# Reshaping a Minibinder's Interface with a RidA Family Protein

The target was a bacterial RidA family protein: MASTHKVPDILNVVKSSAPYSQVVQHENMLYVSGITGMDYEKGKLAGSDFESQARQAFVNISKILIECGSHMSKVIKTTVFLCDAENFDEMNNLYKEYFPKNPPARSTPIVGLPIDTLHISIECVAYID

The starting minibinder was: MLTEEERDFIIYFGAYARQFLRAFASFVRNPGSEAGLRDLERMRSNLELMELVVRYYERSQRR

Folding the sequences together gives this model.
Amino acid sequence: MASTHKVPDILNVVKSSAPYSQVVQHENMLYVSGITGMDYEKGKLAGSDFESQARQAFVNISKILIECGSHMSKVIKTTVFLCDAENFDEMNNLYKEYFPKNPPARSTPIVGLPIDTLHISIECVAYID
Amino acid sequence: MLTEEERDFIIYFGAYARQFLRAFASFVRNPGSEAGLRDLERMRSNLELMELVVRYYERSQRR
């Protein structure tokens, strides 16, 4: 048995039938697929505006990391996908709120997202101690 | 000397608590406004994060 690749069971994240895993664990590393501003308690986006979705996306990331035995302080890389460059400064202010110490490495591209109501999607890489 | 888990708790919980209090102070100035509703969102998200940090810390102490 030589596999070091694991896929953790994440109960508090929206399940998808799409052909990808929400989280993949390999050794002590977690690779988290793009997380949106979905409010899982309500079953819909937290709001139609950028701030509501961004805040919820960061909270969702924290929930996923906790479920996988990690934490926001263990995030080493993020990619923050934005649909509109006008949101860059606001995203930076929010990012600072959610990563108050030793912020991760980051790329912040402006892209189209496959669902047109989305304003933001965030993927990350974290570790488990 | 503090463990890494203790340092992370102090830093992250503290940051989220301060952000919560700043949002509350702002809310008190104009509670019925659109700005006040945004302050409530900020308060709620930081409260959720504080709860998650506590949960993570508790789990780290039970190991």
């Amino acid at each position: 048995m030589a596999s070091t690749h694991k896929v953790p069971d994440i109960l508090n994240v929206v399940k998808s039938s799409a052909p990808y895993s929400q989280v993949v664990q390999h050794e002590n590393m977690l690779y988290v697929s793009g997380i949106t501003g979905m409010d899982y308690e309500k079953g819909k986006l937290a709001g139609s505006d950028f701030e509501s979705q961004a805040r919820q996306a960061f909270v969702n990331i924290s929930k996923i990391l906790i479920e996988c035995g990690s934490h926001m302080s263990k995030v080493i890389k993020t990619t923050v996908f934005l649909c509109d460059a006008e949101n860059f400064d606001e995203m930076n202010n929010l990012y600072k709120e959610y990563f108050p110490k030793n912020p991760p490495a980051r790329s912040t591209p402006i892209v189209g997202l496959p669902i047109d109501t989305l304003h933001i999607s965030i993927e990350c890489v974290a570790y488990i101690d | 000397m503090l463990t890494e888990e203790e340092r992370d708790f102090i830093i992250y919980f503290g940051a989220y608590a301060r952000q919560f209090l700043r949002a509350f102070a702002s809310f008190v100035r104009n509670p019925g406004s659109e700005a006040g509703l945004r302050d409530l969102e900020r308060m709620r998200s930081n409260l959720e994060l504080m709860e998650l940090v506590v949960r993570y810390y508790e789990r780290s102490q039970r190991r």

All structures and binding outcomes described here were computed, and none was measured.

## Helix 2 at target S62 and helix 1 at target P100

The first candidate carried L52H in binder helix 2 and was predicted to stabilize the complex greatly. Leucine had rested against target S62, K63 and I66. Histidine kept those neighbours and added a hydrogen bond to S62, suggesting that this partly polar patch suited a side chain able to both pack and bond. This design became the parent, the best so far and the base for further swaps.

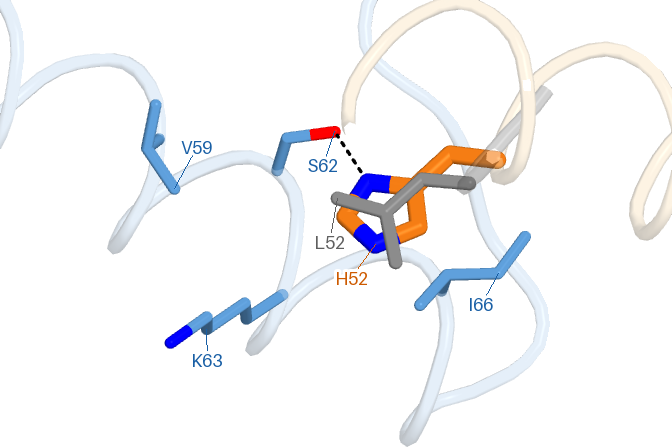
L52H beside target V59, S62, K63 and I66, with the old side chain gray, the new one orange and target residues blue. In every panel, a dashed line is a polar contact in that particular model; the discussion ignores those that don't recur across predictions.

Y12F+H52L destabilized the modelled complex relative to that parent and was dropped. In helix 1, phenylalanine preserved the packing against target H71, M72, S73, P100 and K101, but had no hydroxyl to bond with the K101 backbone. Leucine gave up the bond to target S62. Given the previous result, the reversal at position 52 could have explained the decline by itself.

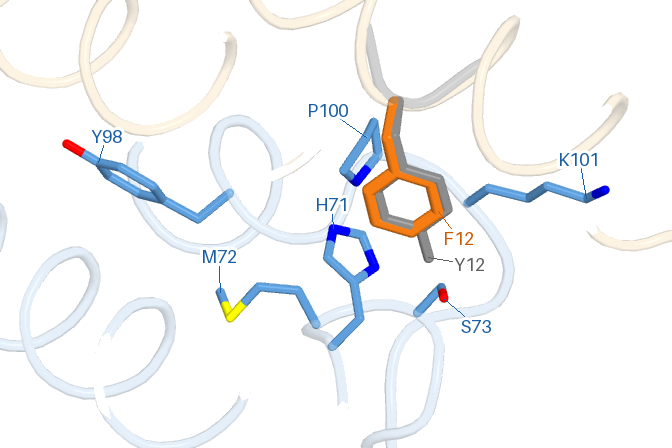
Y12F among target H71, M72, S73, Y98, P100 and K101.

For Y16I+R59M, a swap in each helix, the prediction was severe destabilization. Binder Y16 had lain against target Y98 and P100 and hydrogen-bonded to the Y98 backbone, while binder R59 had bonded to the backbone of target I66. Neither replacement side chain could donate such a bond. The candidate could not be placed reliably on the target, so its contacts were unknown.

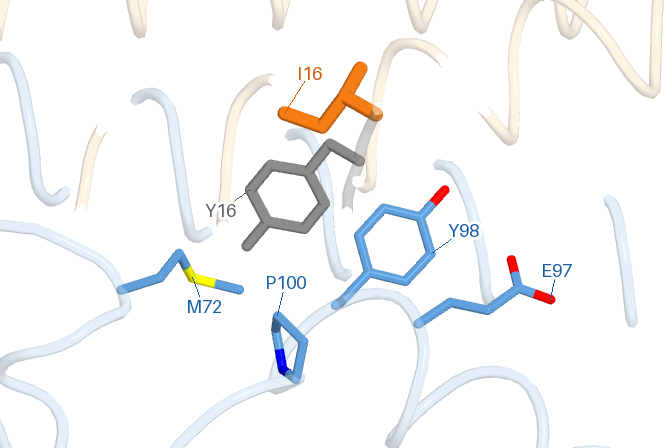
Y16I shown with target M72, E97, Y98 and P100.

## The middle of helix 2

N46L left the predicted stability essentially unchanged. Asparagine had hydrogen-bonded to target E97, whereas leucine found no lasting partner. Binder Q19 and R42 formed new polar contacts with E97, perhaps offsetting that loss and others along helix 2. The parent kept N46.

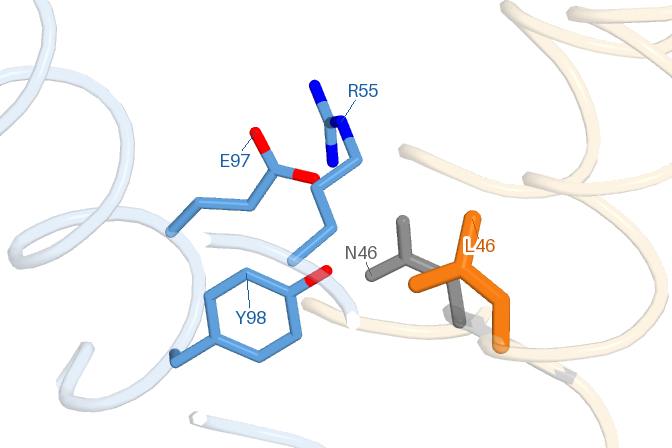
N46L near target R55, E97 and Y98.

Combining R42K+S45N+L49M+Y56M was predicted to destabilize the complex sharply. The original residues had formed a long stripe on helix 2: R42 met target R55, S45 bonded to target Y98, L49 covered target V59, S62 and Y98, and Y56 lay against target I66, S70, H71 and K74. No dependable bound arrangement emerged for the candidate, and the damage could not be assigned to any one swap.

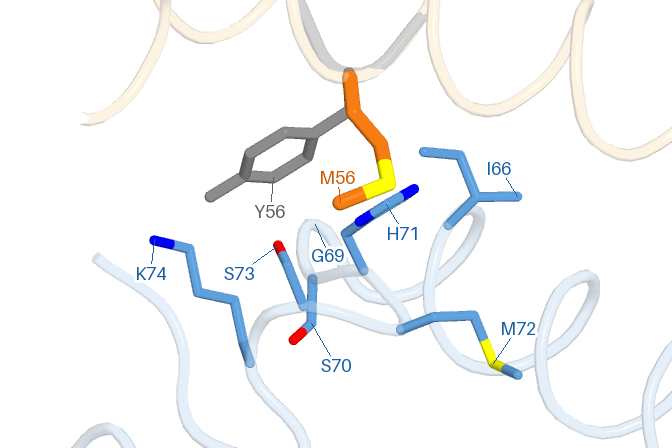
Y56M, laid onto the earlier design's pose, with target I66, S70, H71 and K74 among the residues drawn.

The single swap E48D destabilized the computed complex. Glutamate had stretched across target V59 to form a salt bridge with target K63. Aspartate, equally charged but a carbon shorter, only grazed V59 and lost the bridge, and binder R59 also lost its bond to target I66. Reach therefore seemed to matter here, and the parent stood.

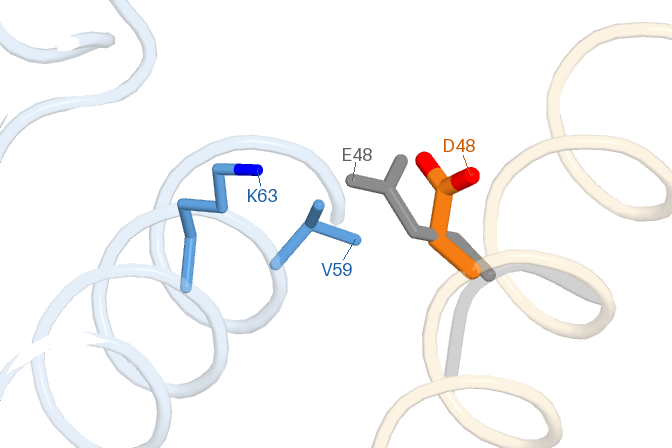
E48D next to target V59 and K63.

## Helix 1 at target Y98

On its own, Y16I was predicted to destabilize the complex heavily, again leaving no trustworthy placement. This swap was thus enough to cause a large loss without R59M. The likely reason was that short, branched isoleucine could neither spread over target Y98 and P100 as the ring had nor replace the hydroxyl's bond to the Y98 backbone.

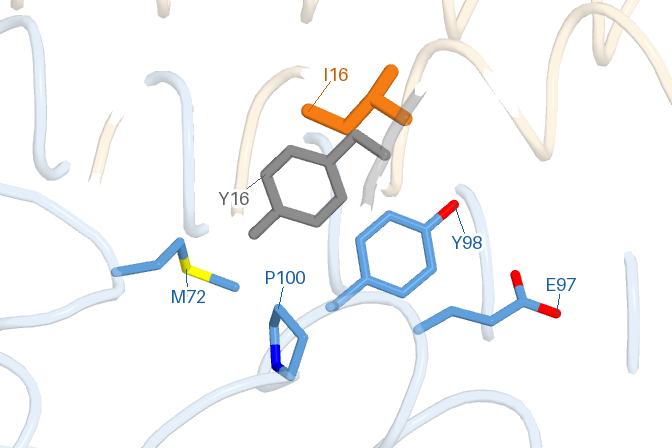
The Y16I swap alongside target M72, E97, Y98 and P100.

## Helix 2 along the target helix bearing S52, R55 and V59

E41F stabilized the complex in the prediction and was carried forward. Glutamate had offered a hydrogen bond to target S52, whereas phenylalanine settled against target A46, S52 and R55. Next door, binder R42 gained a salt bridge with target E51. An arginine's carbon chain and flat charged group can both support an aromatic ring, which may explain why this polar-looking patch accepted one.

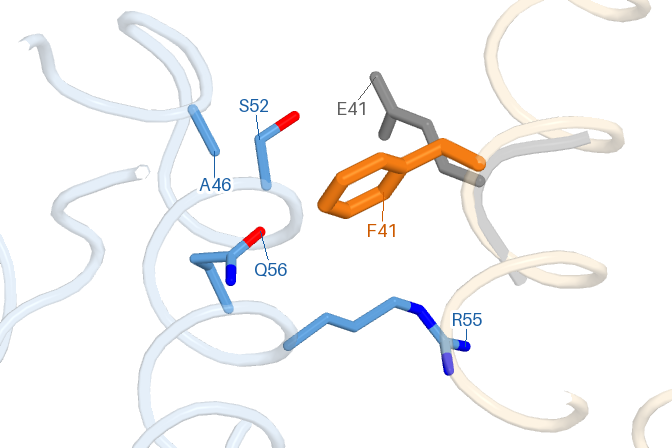
E41F with target A46, S52, R55 and Q56.

With R38K+L49M, the model predicted further stabilization, and both swaps entered the parent. Lysine formed a salt bridge with target D49, where arginine had held no consistent contact. Methionine retained leucine's contacts with target V59, S62 and Y98 and also reached target M72, plausibly through its longer, flexible chain. Either swap could have supplied the gain, but L49M was evidently tolerable in this setting despite its part in an earlier losing combination.

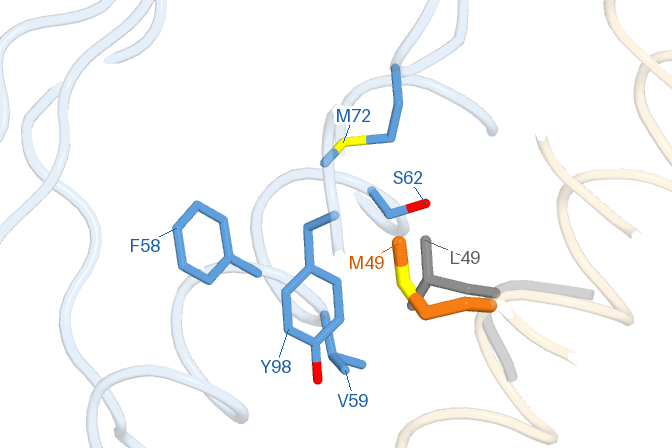
L49M surrounded by target F58, V59, S62, M72 and Y98.

Tried on this new parent, N46L again made no appreciable difference to predicted stability and was not kept. The hydrogen bond to target E97 gave way to glancing contact with target R55, E97 and Y98. Binder K38 also lost its bridge to target D49, hinting that neither polar link was essential.

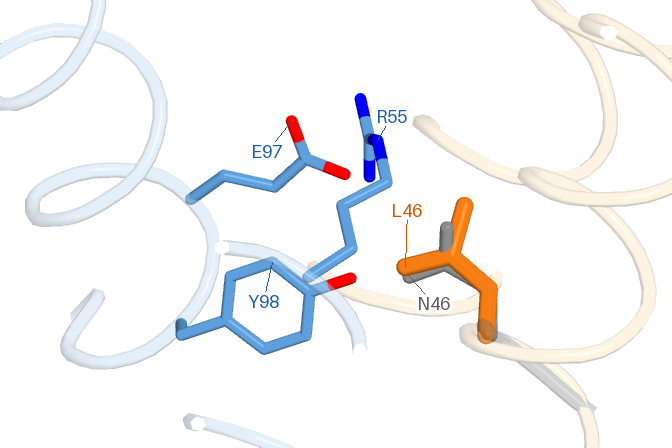
The N46L swap facing target R55, E97 and Y98.

H52N was predicted to destabilize the complex. Asparagine still bonded to target S62 and touched target I66, but lacked histidine's packing against target S62 and K63. Leucine had supplied the packing without the bond, and asparagine now supplied the bond with less packing. Histidine's advantage appeared to lie in providing both.

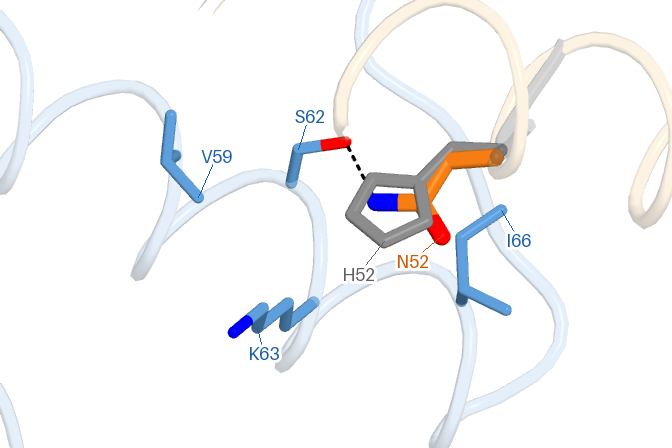
H52N beside target V59, S62, K63 and I66.

Destabilization was also the computed outcome for Q19N+H52L. In helix 1, the shorter asparagine stayed against target E97, as glutamine had. In helix 2, leucine once more forfeited the bond to target S62, and binder R55 lost its salt bridge with target E67. The earlier results pointed to H52L, although a cost from Q19N could not be excluded.

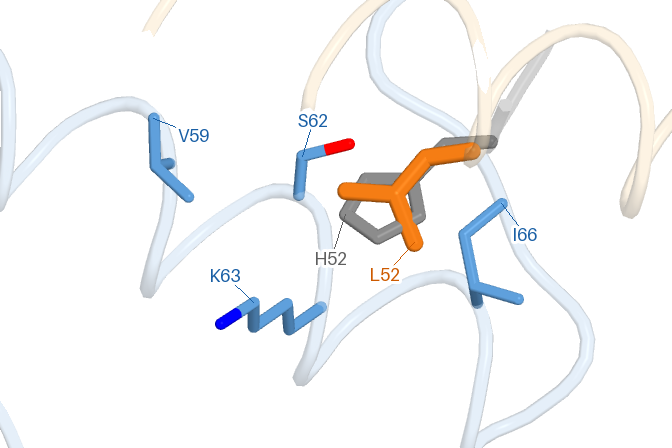
H52L shown with target V59, S62, K63 and I66.

## Around target H71 and K101

Y12F+F41W neither stabilized nor destabilized the predicted complex noticeably, so the parent remained. Binder F12 kept tyrosine's packing but lost the bond to the target K101 backbone. Binder W41, though larger than phenylalanine, met the same target residues, A46, S52 and R55. Both sites seemed to tolerate another ring, unless opposing effects had cancelled.

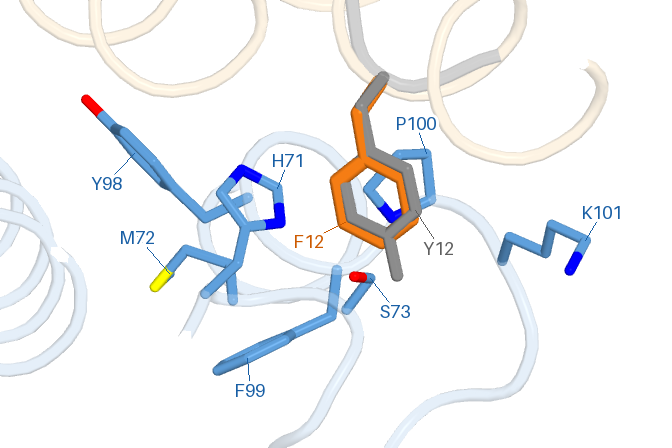
Y12F amid target H71 to S73 and Y98 to K101.

The candidate E4K+D8K+K38R+V53W brought a large predicted destabilization. Binder E4 and D8 had both formed salt bridges with target K101. After the charge reversals, K4 had no regular partner and K8 bonded to target Y127. In helix 2, R38 lost the bridge to target D49, while W53 pressed on target H71 and S73, and binder Y12 lost contact with H71. Removing the acids beside a target lysine was a plausible cause, but so was crowding by tryptophan.

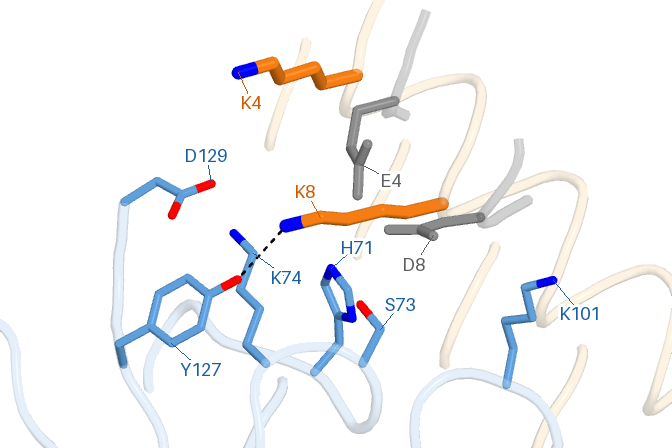
D8K and E4K near target H71, S73, K74, K101, Y127 and D129.

Modelled stability stayed about level with R7E, another charge reversal in helix 1. Arginine had sat close to the likewise positive target K101, but glutamate only brushed that lysine and formed no salt bridge. Elsewhere, the link from binder K38 to target D49 disappeared. Relieving an apparent repulsion brought no net benefit, and the parent kept R7.

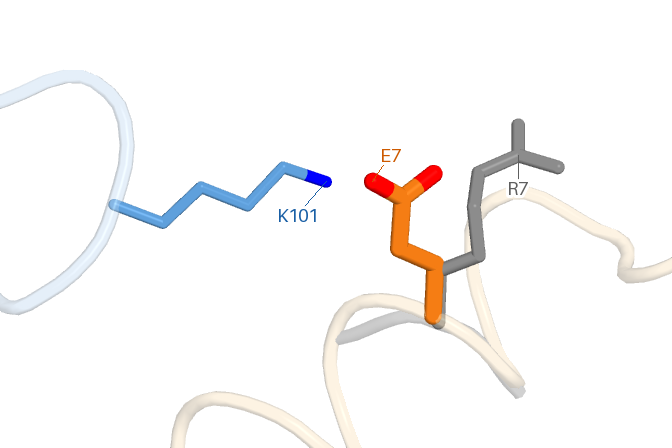
R7E next to target K101.

## Both helices around target R55, Y98 and H71

Together, Q19H+S45V+N46L+E48Q were predicted to stabilize the complex, making this candidate the parent. Binder V45 packed against target R55, V59 and Y98, which serine had only skimmed. Binder H19 stayed on target E97, L46 gave up asparagine's bond to it, and Q48 retained contact with target V59 without the salt bridge to target K63. Better filling by valine was an attractive explanation, though no candidate isolated it. Set beside E48D, the result also suggested that length mattered more than charge at position 48.

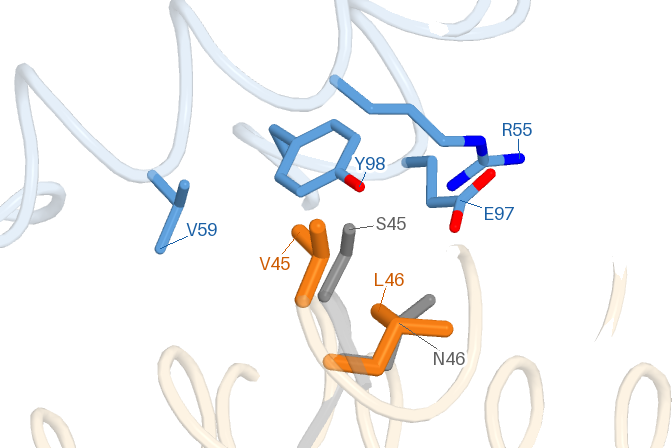
S45V and N46L with target R55, V59, E97 and Y98.

Y16F+F41Y+R42K+V45A destabilized the modelled complex and was discarded. Each swap gave something up. Binder F16 still touched target Y98 but could not bond to its backbone, and Y41 kept only target A46 as a partner. Binder K42 lacked the bridge to target E51, and A45 scarcely reached target V59 and Y98. These losses may have added up, but their shares could not be separated.

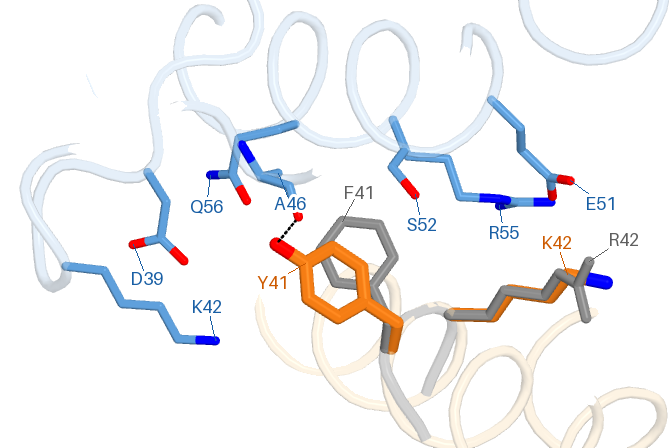
F41Y and R42K with nearby target residues including A46, E51, S52 and R55.

The pair Y12M+V53Q was predicted to destabilize the complex, leaving the parent in place. Methionine held on to target H71 and P100 but lost tyrosine's contacts with target M72, S73 and K101, including the backbone bond. Binder Q53 gained a hydrogen bond to target H71, which valine had hardly reached. Losing the broad ring at position 12 probably outweighed that addition, although neither swap was tried alone.

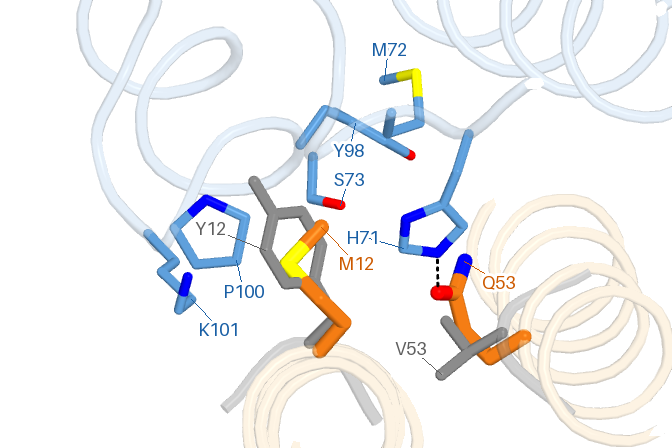
Y12M and V53Q among target H71, M72, S73, Y98, P100 and K101.

## The interface as a whole

The best design carried Q19H+R38K+E41F+S45V+N46L+E48Q+L49M+L52H and was predicted to form a far more stable complex than the starting binder, with a confidently modelled interface.

Its sequence was: MLTEEERDFIIYFGAYARHFLRAFASFVRNPGSEAGLKDLFRMRVLLQMMEHVVRYYERSQRR

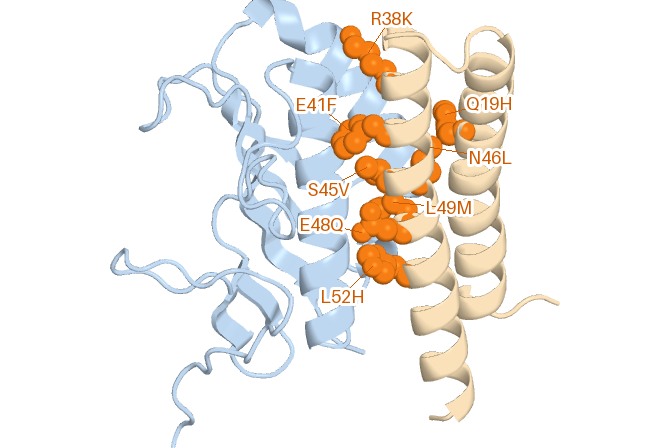
The whole final complex, with the target pale blue, the binder pale orange and side chains that differ from the start as orange spheres.

On binder helix 1, the predictions favored tyrosine at position 16, lying against target Y98 and bonding to its backbone. They also appeared to favor an aromatic ring at 12, spanning target H71 to S73, P100 and K101, and acidic residues such as D8 within reach of target K101, though that evidence came from combined swaps.

On helix 2, the clearest preferences were histidine at 52, for packing plus a bond to target S62, and phenylalanine at 41, against target A46, S52 and R55. Between them, the favored combinations placed nonpolar V45 and M49 over target V59 and Y98, with a side chain at 48 long enough to cover V59. Binder Y56 and R59 extended the interface around target I66, but were never changed alone.

The predictions argued against isoleucine at 16, leucine or asparagine at 52, and aspartate at 48, and less directly against methionine at 12 and lysines at 4 and 8. Overall, they favored side chains that covered the target's surface well, with hydrogen bonds seeming most useful where the same residue also packed closely.